Researcher: The surface this nanobody covers combines helices, strands and loops, with phenylalanines lying among polar and charged residues. It belongs to an ASCH domain-containing protein from Hymenobacter.

Target: MVLGFNEAFIPAIVAGTKIHTIRAGQRWQAGVVAQFCARAQQPDCYEFWGPRPIVRVQAVELTATELRIDGRRLEPAELLALAQADGFAVAAELLAFFADQPLPFHAQLLHWTDHRY

Starting nanobody: EVQLLESGGGEVQPGGSLRLSCAASGFTFSTAHMSWYRQAPGKQREWVSHIGGSGSTIYAESVKGRFTISRDNAKNTLYLQMSSLRAEDTAVYYCARFTYSGGDYIDVWGQGTLVTVKP

This is the structural model for those sequences.
Amino acid sequence: MVLGFNEAFIPAIVAGTKIHTIRAGQRWQAGVVAQFCARAQQPDCYEFWGPRPIVRVQAVELTATELRIDGRRLEPAELLALAQADGFAVAAELLAFFADQPLPFHAQLLHWTDHRY
Amino acid sequence: EVQLLESGGGEVQPGGSLRLSCAASGFTFSTAHMSWYRQAPGKQREWVSHIGGSGSTIYAESVKGRFTISRDNAKNTLYLQMSSLRAEDTAVYYCARFTYSGGDYIDVWGQGTLVTVKP
Repeated sequence: MVLGFNEAFIPAIVAGTKIHTIRAGQRWQAGVVAQFCARAQQPDCYEFWGPRPIVRVQAVELTATELRIDGRRLEPAELLALAQADGFAVAAELLAFFADQPLPFHAQLLHWTDHRY
Repeated sequence: EVQLLESGGGEVQPGGSLRLSCAASGFTFSTAHMSWYRQAPGKQREWVSHIGGSGSTIYAESVKGRFTISRDNAKNTLYLQMSSLRAEDTAVYYCARFTYSGGDYIDVWGQGTLVTVKP
């Protein structure tokens, strides 16, 4: 399956500082091989990283002020760590990024490392 | 409705400078993730730079040290300061908003502004 990213995230993905991504719905499952692509919705789509499995999927629920992973509310320090590992500078940036979605926003956290929350 | 209007393009000599502007409306600009892209004639579109919602900046390797992305939230305006311009910087430059919509990450594009660096 194609997993599309903005090119701005590529350095963090390749360096191993962005280790997961948030995608709406429930269409992903562990073991699915993801193709890491830029410009996924365009004719000039290209792979920037070799294909690899999604090793873990966790349920995400976001509100304006909190994030839950598999039903557990994350504490502020853990939420900051999640936001930074998802490629955001701080927790407020992550929450604001999804603020235009119908809240609560239901999604999946797709892991390509062994990290979990 | 989201609108992105680029301006400031033109002709310059090699080694010259230009500042591009992108006037934004129809969304909360102050926390938006914004990018510049460019497309040279007959080439694929190329990412140039990105500024995150909290002000962090990232550059493509080909423009590091020569281009500076910035924003003025009071004016809802994104900037690209270009210096030490080269012939290979000739392109239409596009402002884009990076956002999540319709179940995926997308870019919403402006109309573009032409930059020509004379040979």

Modeller: Every structure and binding outcome here comes from computational prediction rather than measurement. Numbering is sequential along each chain, not by an antibody scheme.

Researcher: In the binder's CDR3, Tyr105 hydrogen-bonds to the backbone of target Ile22 and rests against target Arg23, Phe97 and Phe98. What does Tyr105→Trp do?

Modeller: It is computed to be strongly unfavorable. Tryptophan touches target Phe9, Arg23 and Phe97 but lacks the hydrogen bond; its larger ring probably fits less well.

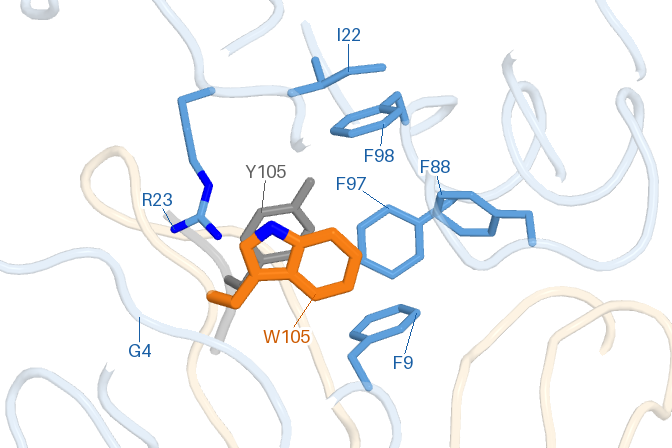
Tyr105→Trp, with the old side chain gray, the new one orange, and target residues including Ile22, Arg23 and Phe97 blue. Each close-up shows one of several predicted models, with close polar atoms joined by dashes; the text follows the consensus of the predictions, so the two can differ.

Researcher: Gly52 in CDR2 only grazes target Glu93. What about Gly52→Thr?

Modeller: This mutant is computed to be unfavorable. Threonine gains packing and a hydrogen bond with Glu93, so the contacts don't explain the result.

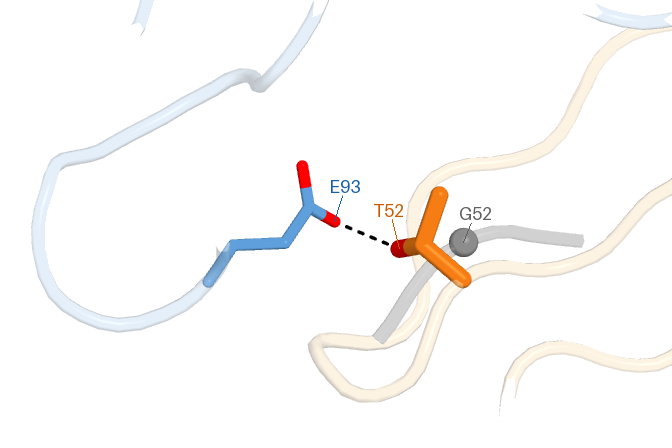
Gly52→Thr beside target Glu93.

Researcher: Tyr100 in CDR3 contacts target Ala24, Phe97, Phe98, Gln101 and Phe105, hydrogen-bonding to the Ala24 backbone and, through its own backbone, to Gln101. And Tyr100→Val?

Modeller: The computed effect is highly unfavorable. No reliable pose emerges; valine is presumably too short to span that patch.

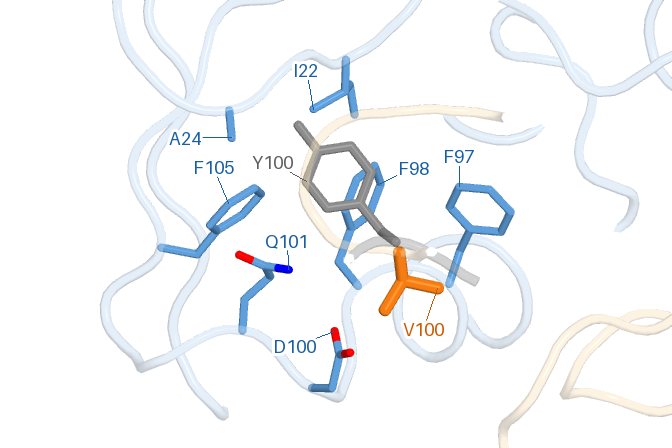
Tyr100→Val with target Ala24, Phe97, Phe98 and Gln101.

Researcher: How does Tyr105→Asp fare, replacing the ring beside target Arg23 and Phe97?

Modeller: It is computed to be very unfavorable. Aspartate holds no steady contact, the pose shifts, and two CDR2 backbone bonds to target Glu93 disappear. A charge likely suits these phenylalanines poorly.

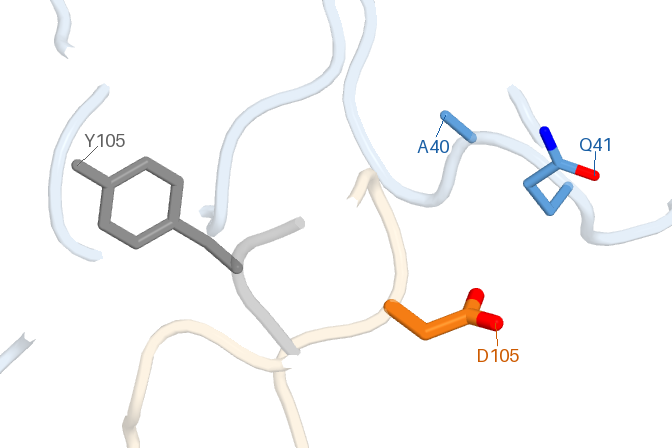
Tyr105→Asp near target Ala40 and Gln41, with the parent overlaid on the mutant's pose.

Researcher: The binder's own Phe98, in CDR3, lies against target Asn6, Phe9 and Phe97. What follows from Phe98→Glu?

Modeller: A strongly unfavorable change is computed. Glutamate hydrogen-bonds to Asn6 but abandons both target rings, suggesting that one polar bond cannot replace the hydrophobic packing.

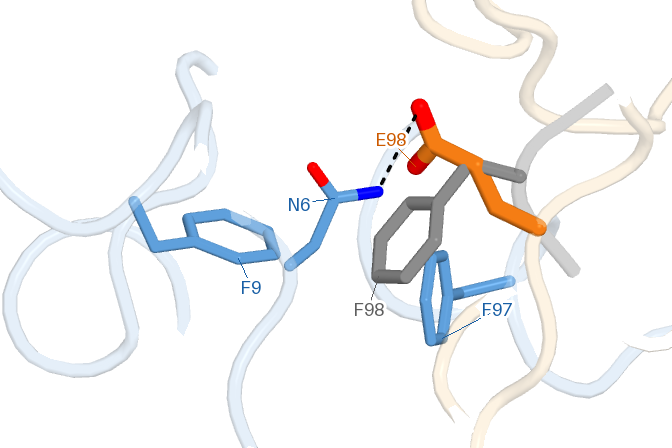
Binder Phe98→Glu with target Asn6, Phe9 and Phe97.

Researcher: Ile58 in CDR2 touches target Ala8. What of Ile58→Trp?

Modeller: That is computed to be highly unfavorable. The binder cannot be placed with confidence, perhaps because the indole is too bulky here.

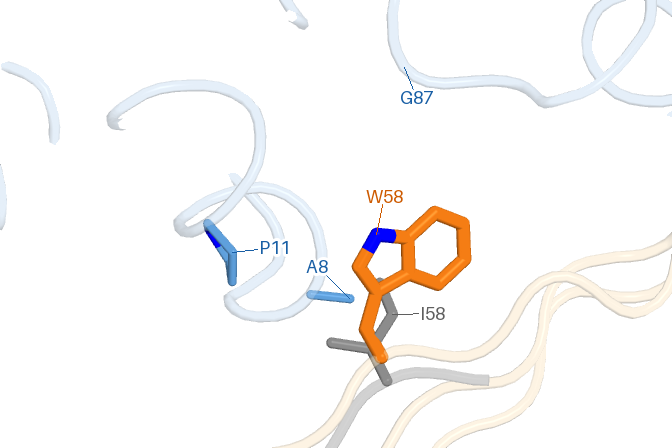
Ile58→Trp near target Ala8, Pro11 and Gly87.

Researcher: And Tyr105→Val, where tyrosine reaches target Ile22, Arg23 and two phenylalanines?

Modeller: It is computed to be unfavorable. Valine merely brushes target Asn6, which loses its bond to binder Asp107. A small nonpolar group seems less disruptive than tryptophan or aspartate, but lacks tyrosine's reach.

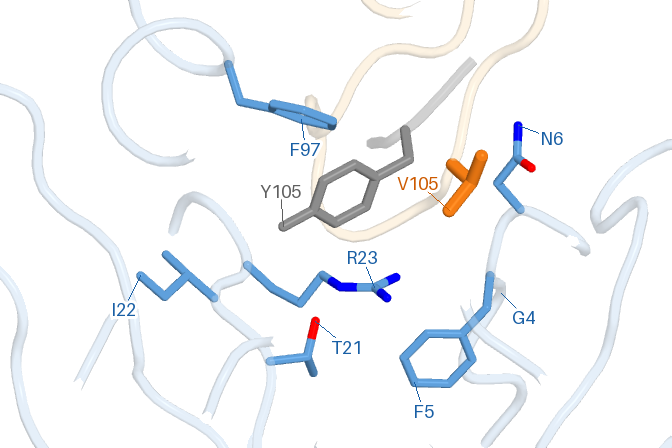
Tyr105→Val with target Asn6, Ile22, Arg23 and Phe97.

Researcher: Gly53 in CDR2 bonds through its backbone to target Glu93. What happens with Gly53→Lys?

Modeller: The mutant is computed to be very unfavorable, with no dependable pose. A long, charged side chain may be hard to accommodate against this helix, even near a glutamate.

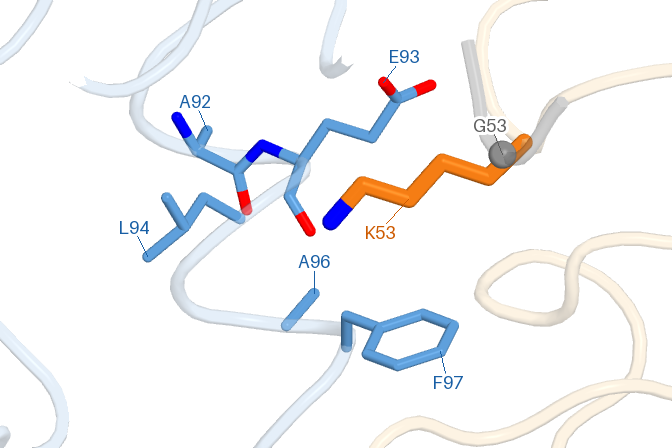
Gly53→Lys overlaid on the parent's pose, beside target Glu93, Ala96 and Phe97.

Researcher: Ser35 in CDR1 makes glancing contact with target Asn6. And Ser35→Val?

Modeller: Its computed effect is strongly unfavorable. Valine touches Asn6 just as lightly, so the contacts leave this unexplained.

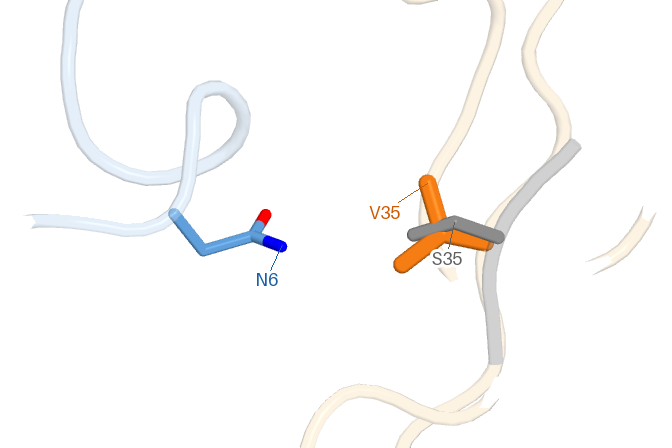
Ser35→Val beside target Asn6.

Researcher: What about Gly53→Pro, at that backbone bond to target Glu93?

Modeller: This is computed to be favorable, and the mutant becomes the parent. Proline trades the bond for packing against Glu93. Binder Ser54 loses a hydrogen bond to that residue, while binder His33 and Ser56 each gain one. Unlike lysine, the compact ring may settle the loop against the helix.

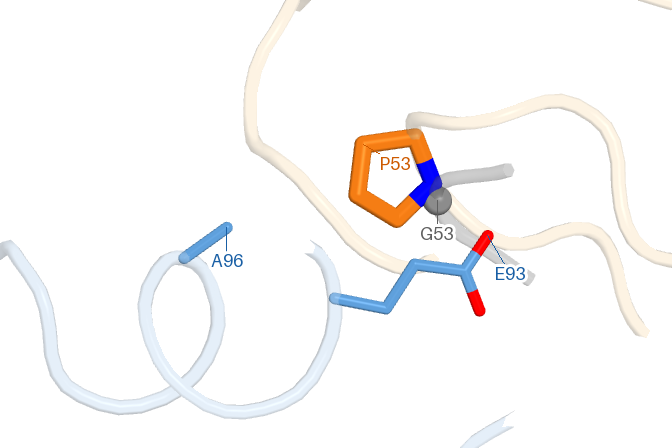
Gly53→Pro with target Glu93 and Ala96.

Researcher: Binder Gly52 still just skims target Glu93. How does Gly52→Tyr compare?

Modeller: Against the new parent, it is computed to be highly unfavorable. Tyrosine meets Glu93 and bonds to the target's Gly87 backbone, but binder His33 and Ser56 lose their Glu93 bonds. Together with threonine, this hints that there is little room for a side chain.

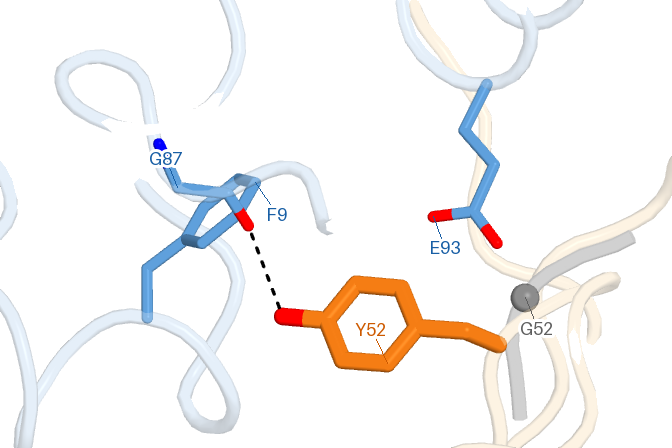
Gly52→Tyr among target Phe9, Gly87 and Glu93.

Researcher: And binder Phe98→Leu, replacing the ring against target Asn6, Phe9 and Phe97?

Modeller: The edit is computed to be favorable and joins Pro53 in the parent. Leucine keeps the Asn6 and Phe97 contacts, while binder Tyr105 gains packing with Asn6 and loses its bond to target Ile22. A smaller hydrophobic group may let its neighbors pack better.

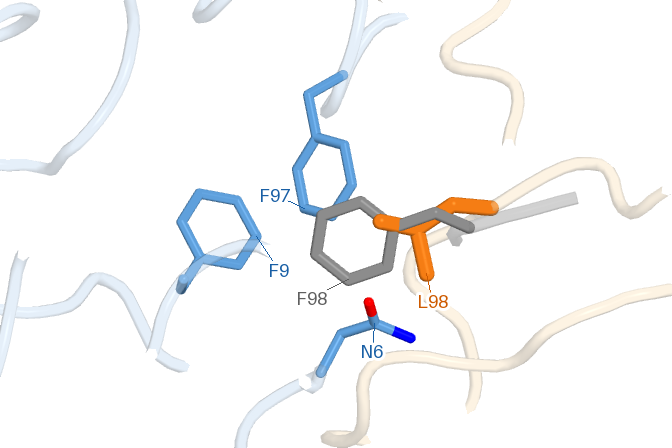
Binder Phe98→Leu with target Asn6, Phe9 and Phe97.

Researcher: With that leucine on target Asn6 and Phe97, what does Leu98→Asn give?

Modeller: A very unfavorable result is computed. Asparagine retains only Asn6, and binder Arg97 loses its salt bridge. Since the sizes are similar, polarity is the likely problem, as with glutamate.

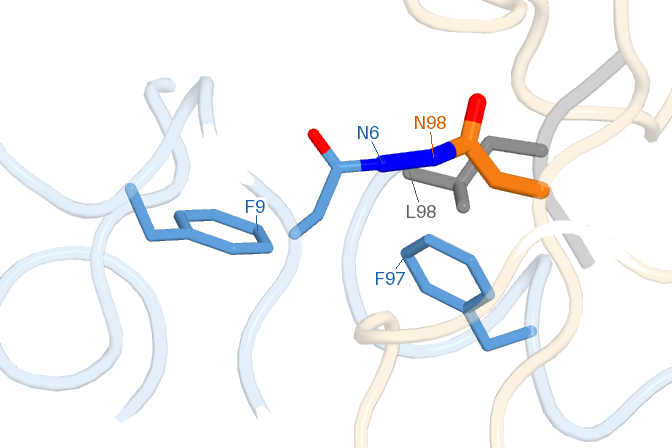
Leu98→Asn with target Asn6, Phe9 and Phe97.

Researcher: Ser56 in CDR2 hydrogen-bonds to target Glu93. What about Ser56→Thr?

Modeller: It is computed to be unfavorable. Threonine keeps the bond and adds contact with target Ala89, so no cause is evident.

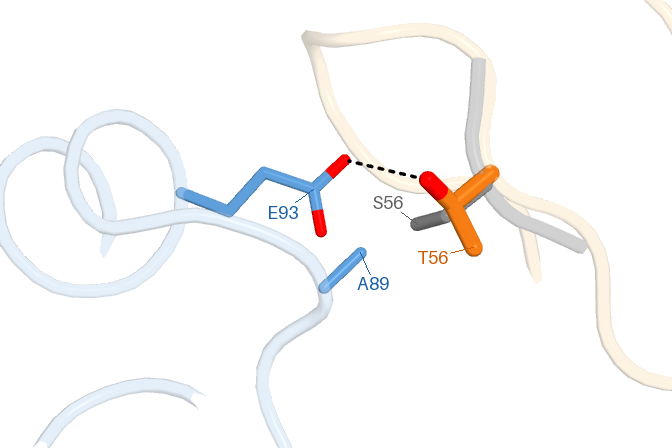
Ser56→Thr near target Ala89 and Glu93.

Researcher: Arg97 in CDR3 forms a salt bridge with target Asp100. And Arg97→Thr?

Modeller: That edit is computed to be unfavorable. Threonine has no stable target contact, and new CDR3 bonds to target Gln41 and Gly4 apparently cannot make up for the charge pair.

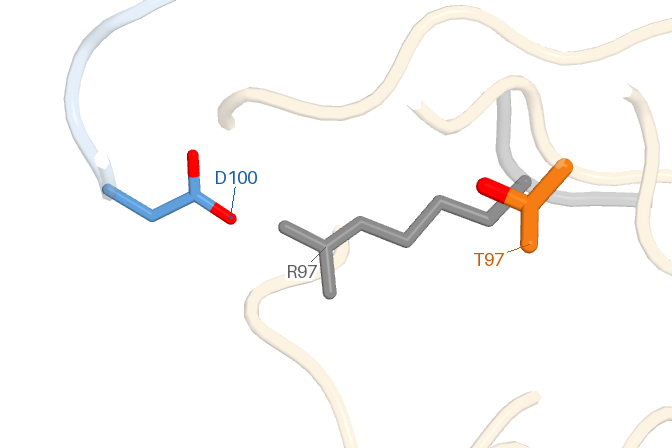
Arg97→Thr beside target Asp100.

Researcher: In the current parent, Ser54 of CDR2 nestles against target Glu93, bonding through both backbone and side chain. How does Ser54→His fare?

Modeller: The computed outcome is unfavorable. Histidine touches target Ala92 and Glu93 but keeps only the backbone bond, so the hydroxyl probably matters.

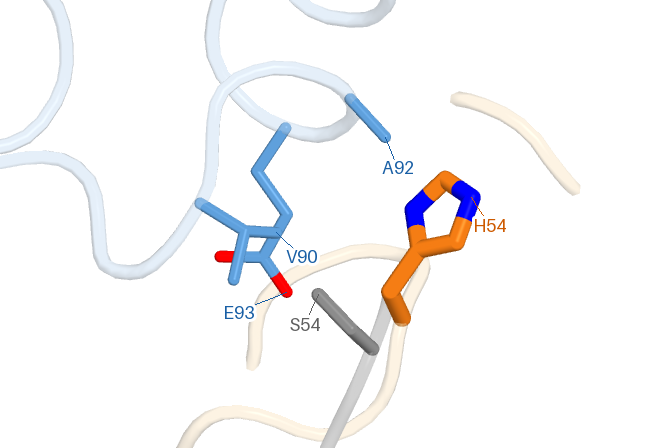
Ser54→His with target Val90, Ala92 and Glu93.

Researcher: And Ser54→Asn, at the same contact with target Glu93?

Modeller: It too is computed to be unfavorable. Asparagine meets target Val90 and Glu93, again with only the backbone bond. Serine's short reach seems better matched to the carboxylate.

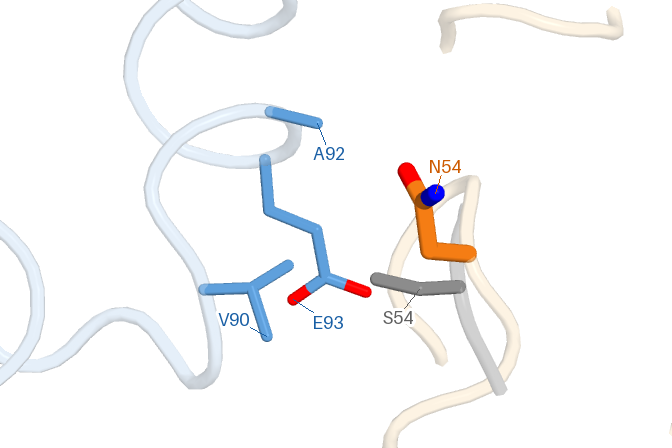
Ser54→Asn with target Val90, Ala92 and Glu93.

Researcher: Binder Tyr100 now touches target Arg23 as well as its original partners. What does Tyr100→Ile do?

Modeller: It is computed to be strongly unfavorable. Isoleucine holds only target Phe97 and Phe98, and both hydrogen bonds vanish. As with valine, hydrophobicity alone appears insufficient.

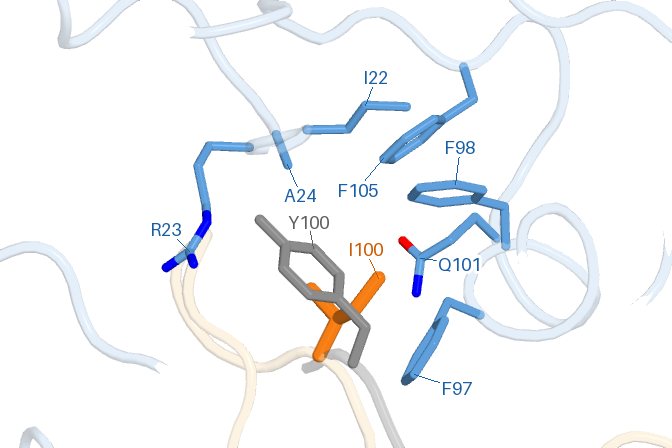
Tyr100→Ile with target Ala24, Phe97, Phe98 and Gln101.

Researcher: What about Ile58→Val, where isoleucine leans on target Ala8?

Modeller: This mutant is computed to be favorable and is kept. Valine contacts target Pro11 instead. Given the tryptophan result, a smaller group plausibly sits better against this helix.

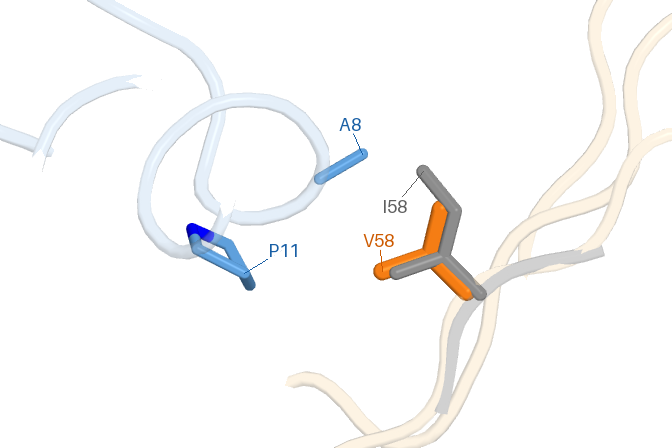
Ile58→Val with target Ala8 and Pro11.

Researcher: Which design is best overall?

Modeller: The one carrying Gly53→Pro, Phe98→Leu and Ile58→Val. It is computed to be far more favorable than the start, with a confidently predicted interface.

Final nanobody: EVQLLESGGGEVQPGGSLRLSCAASGFTFSTAHMSWYRQAPGKQREWVSHIGPSGSTVYAESVKGRFTISRDNAKNTLYLQMSSLRAEDTAVYYCARLTYSGGDYIDVWGQGTLVTVKP

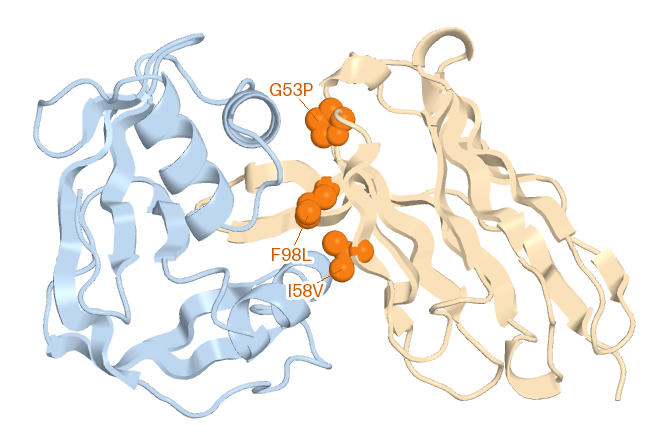
The final complex, with the target pale blue, the binder pale orange, and side chains that differ from the start as orange spheres.

Researcher: What does this target want from a binder?

Modeller: In CDR3, the predictions favor tyrosines at 100 and 105 to cover the target's phenylalanine patch, hydrophobic leucine at 98, and arginine at 97 to pair with target Asp100. In CDR2, they favor a compact loop around target Glu93, with Gly52, Pro53 and hydrogen-bonding serines at 54 and 56, plus a small nonpolar residue at 58. Binder His33, Tyr37, Arg45, Trp47, His50 and Asp107 also make contacts, though no mutant tests them.

The predictions disfavor replacing either CDR3 tyrosine, polar groups at binder position 98, extra bulk at 52, 54, 56 or 58, lysine at 53 and valine at 35. An added contact or hydrogen bond does not by itself mean better predicted binding.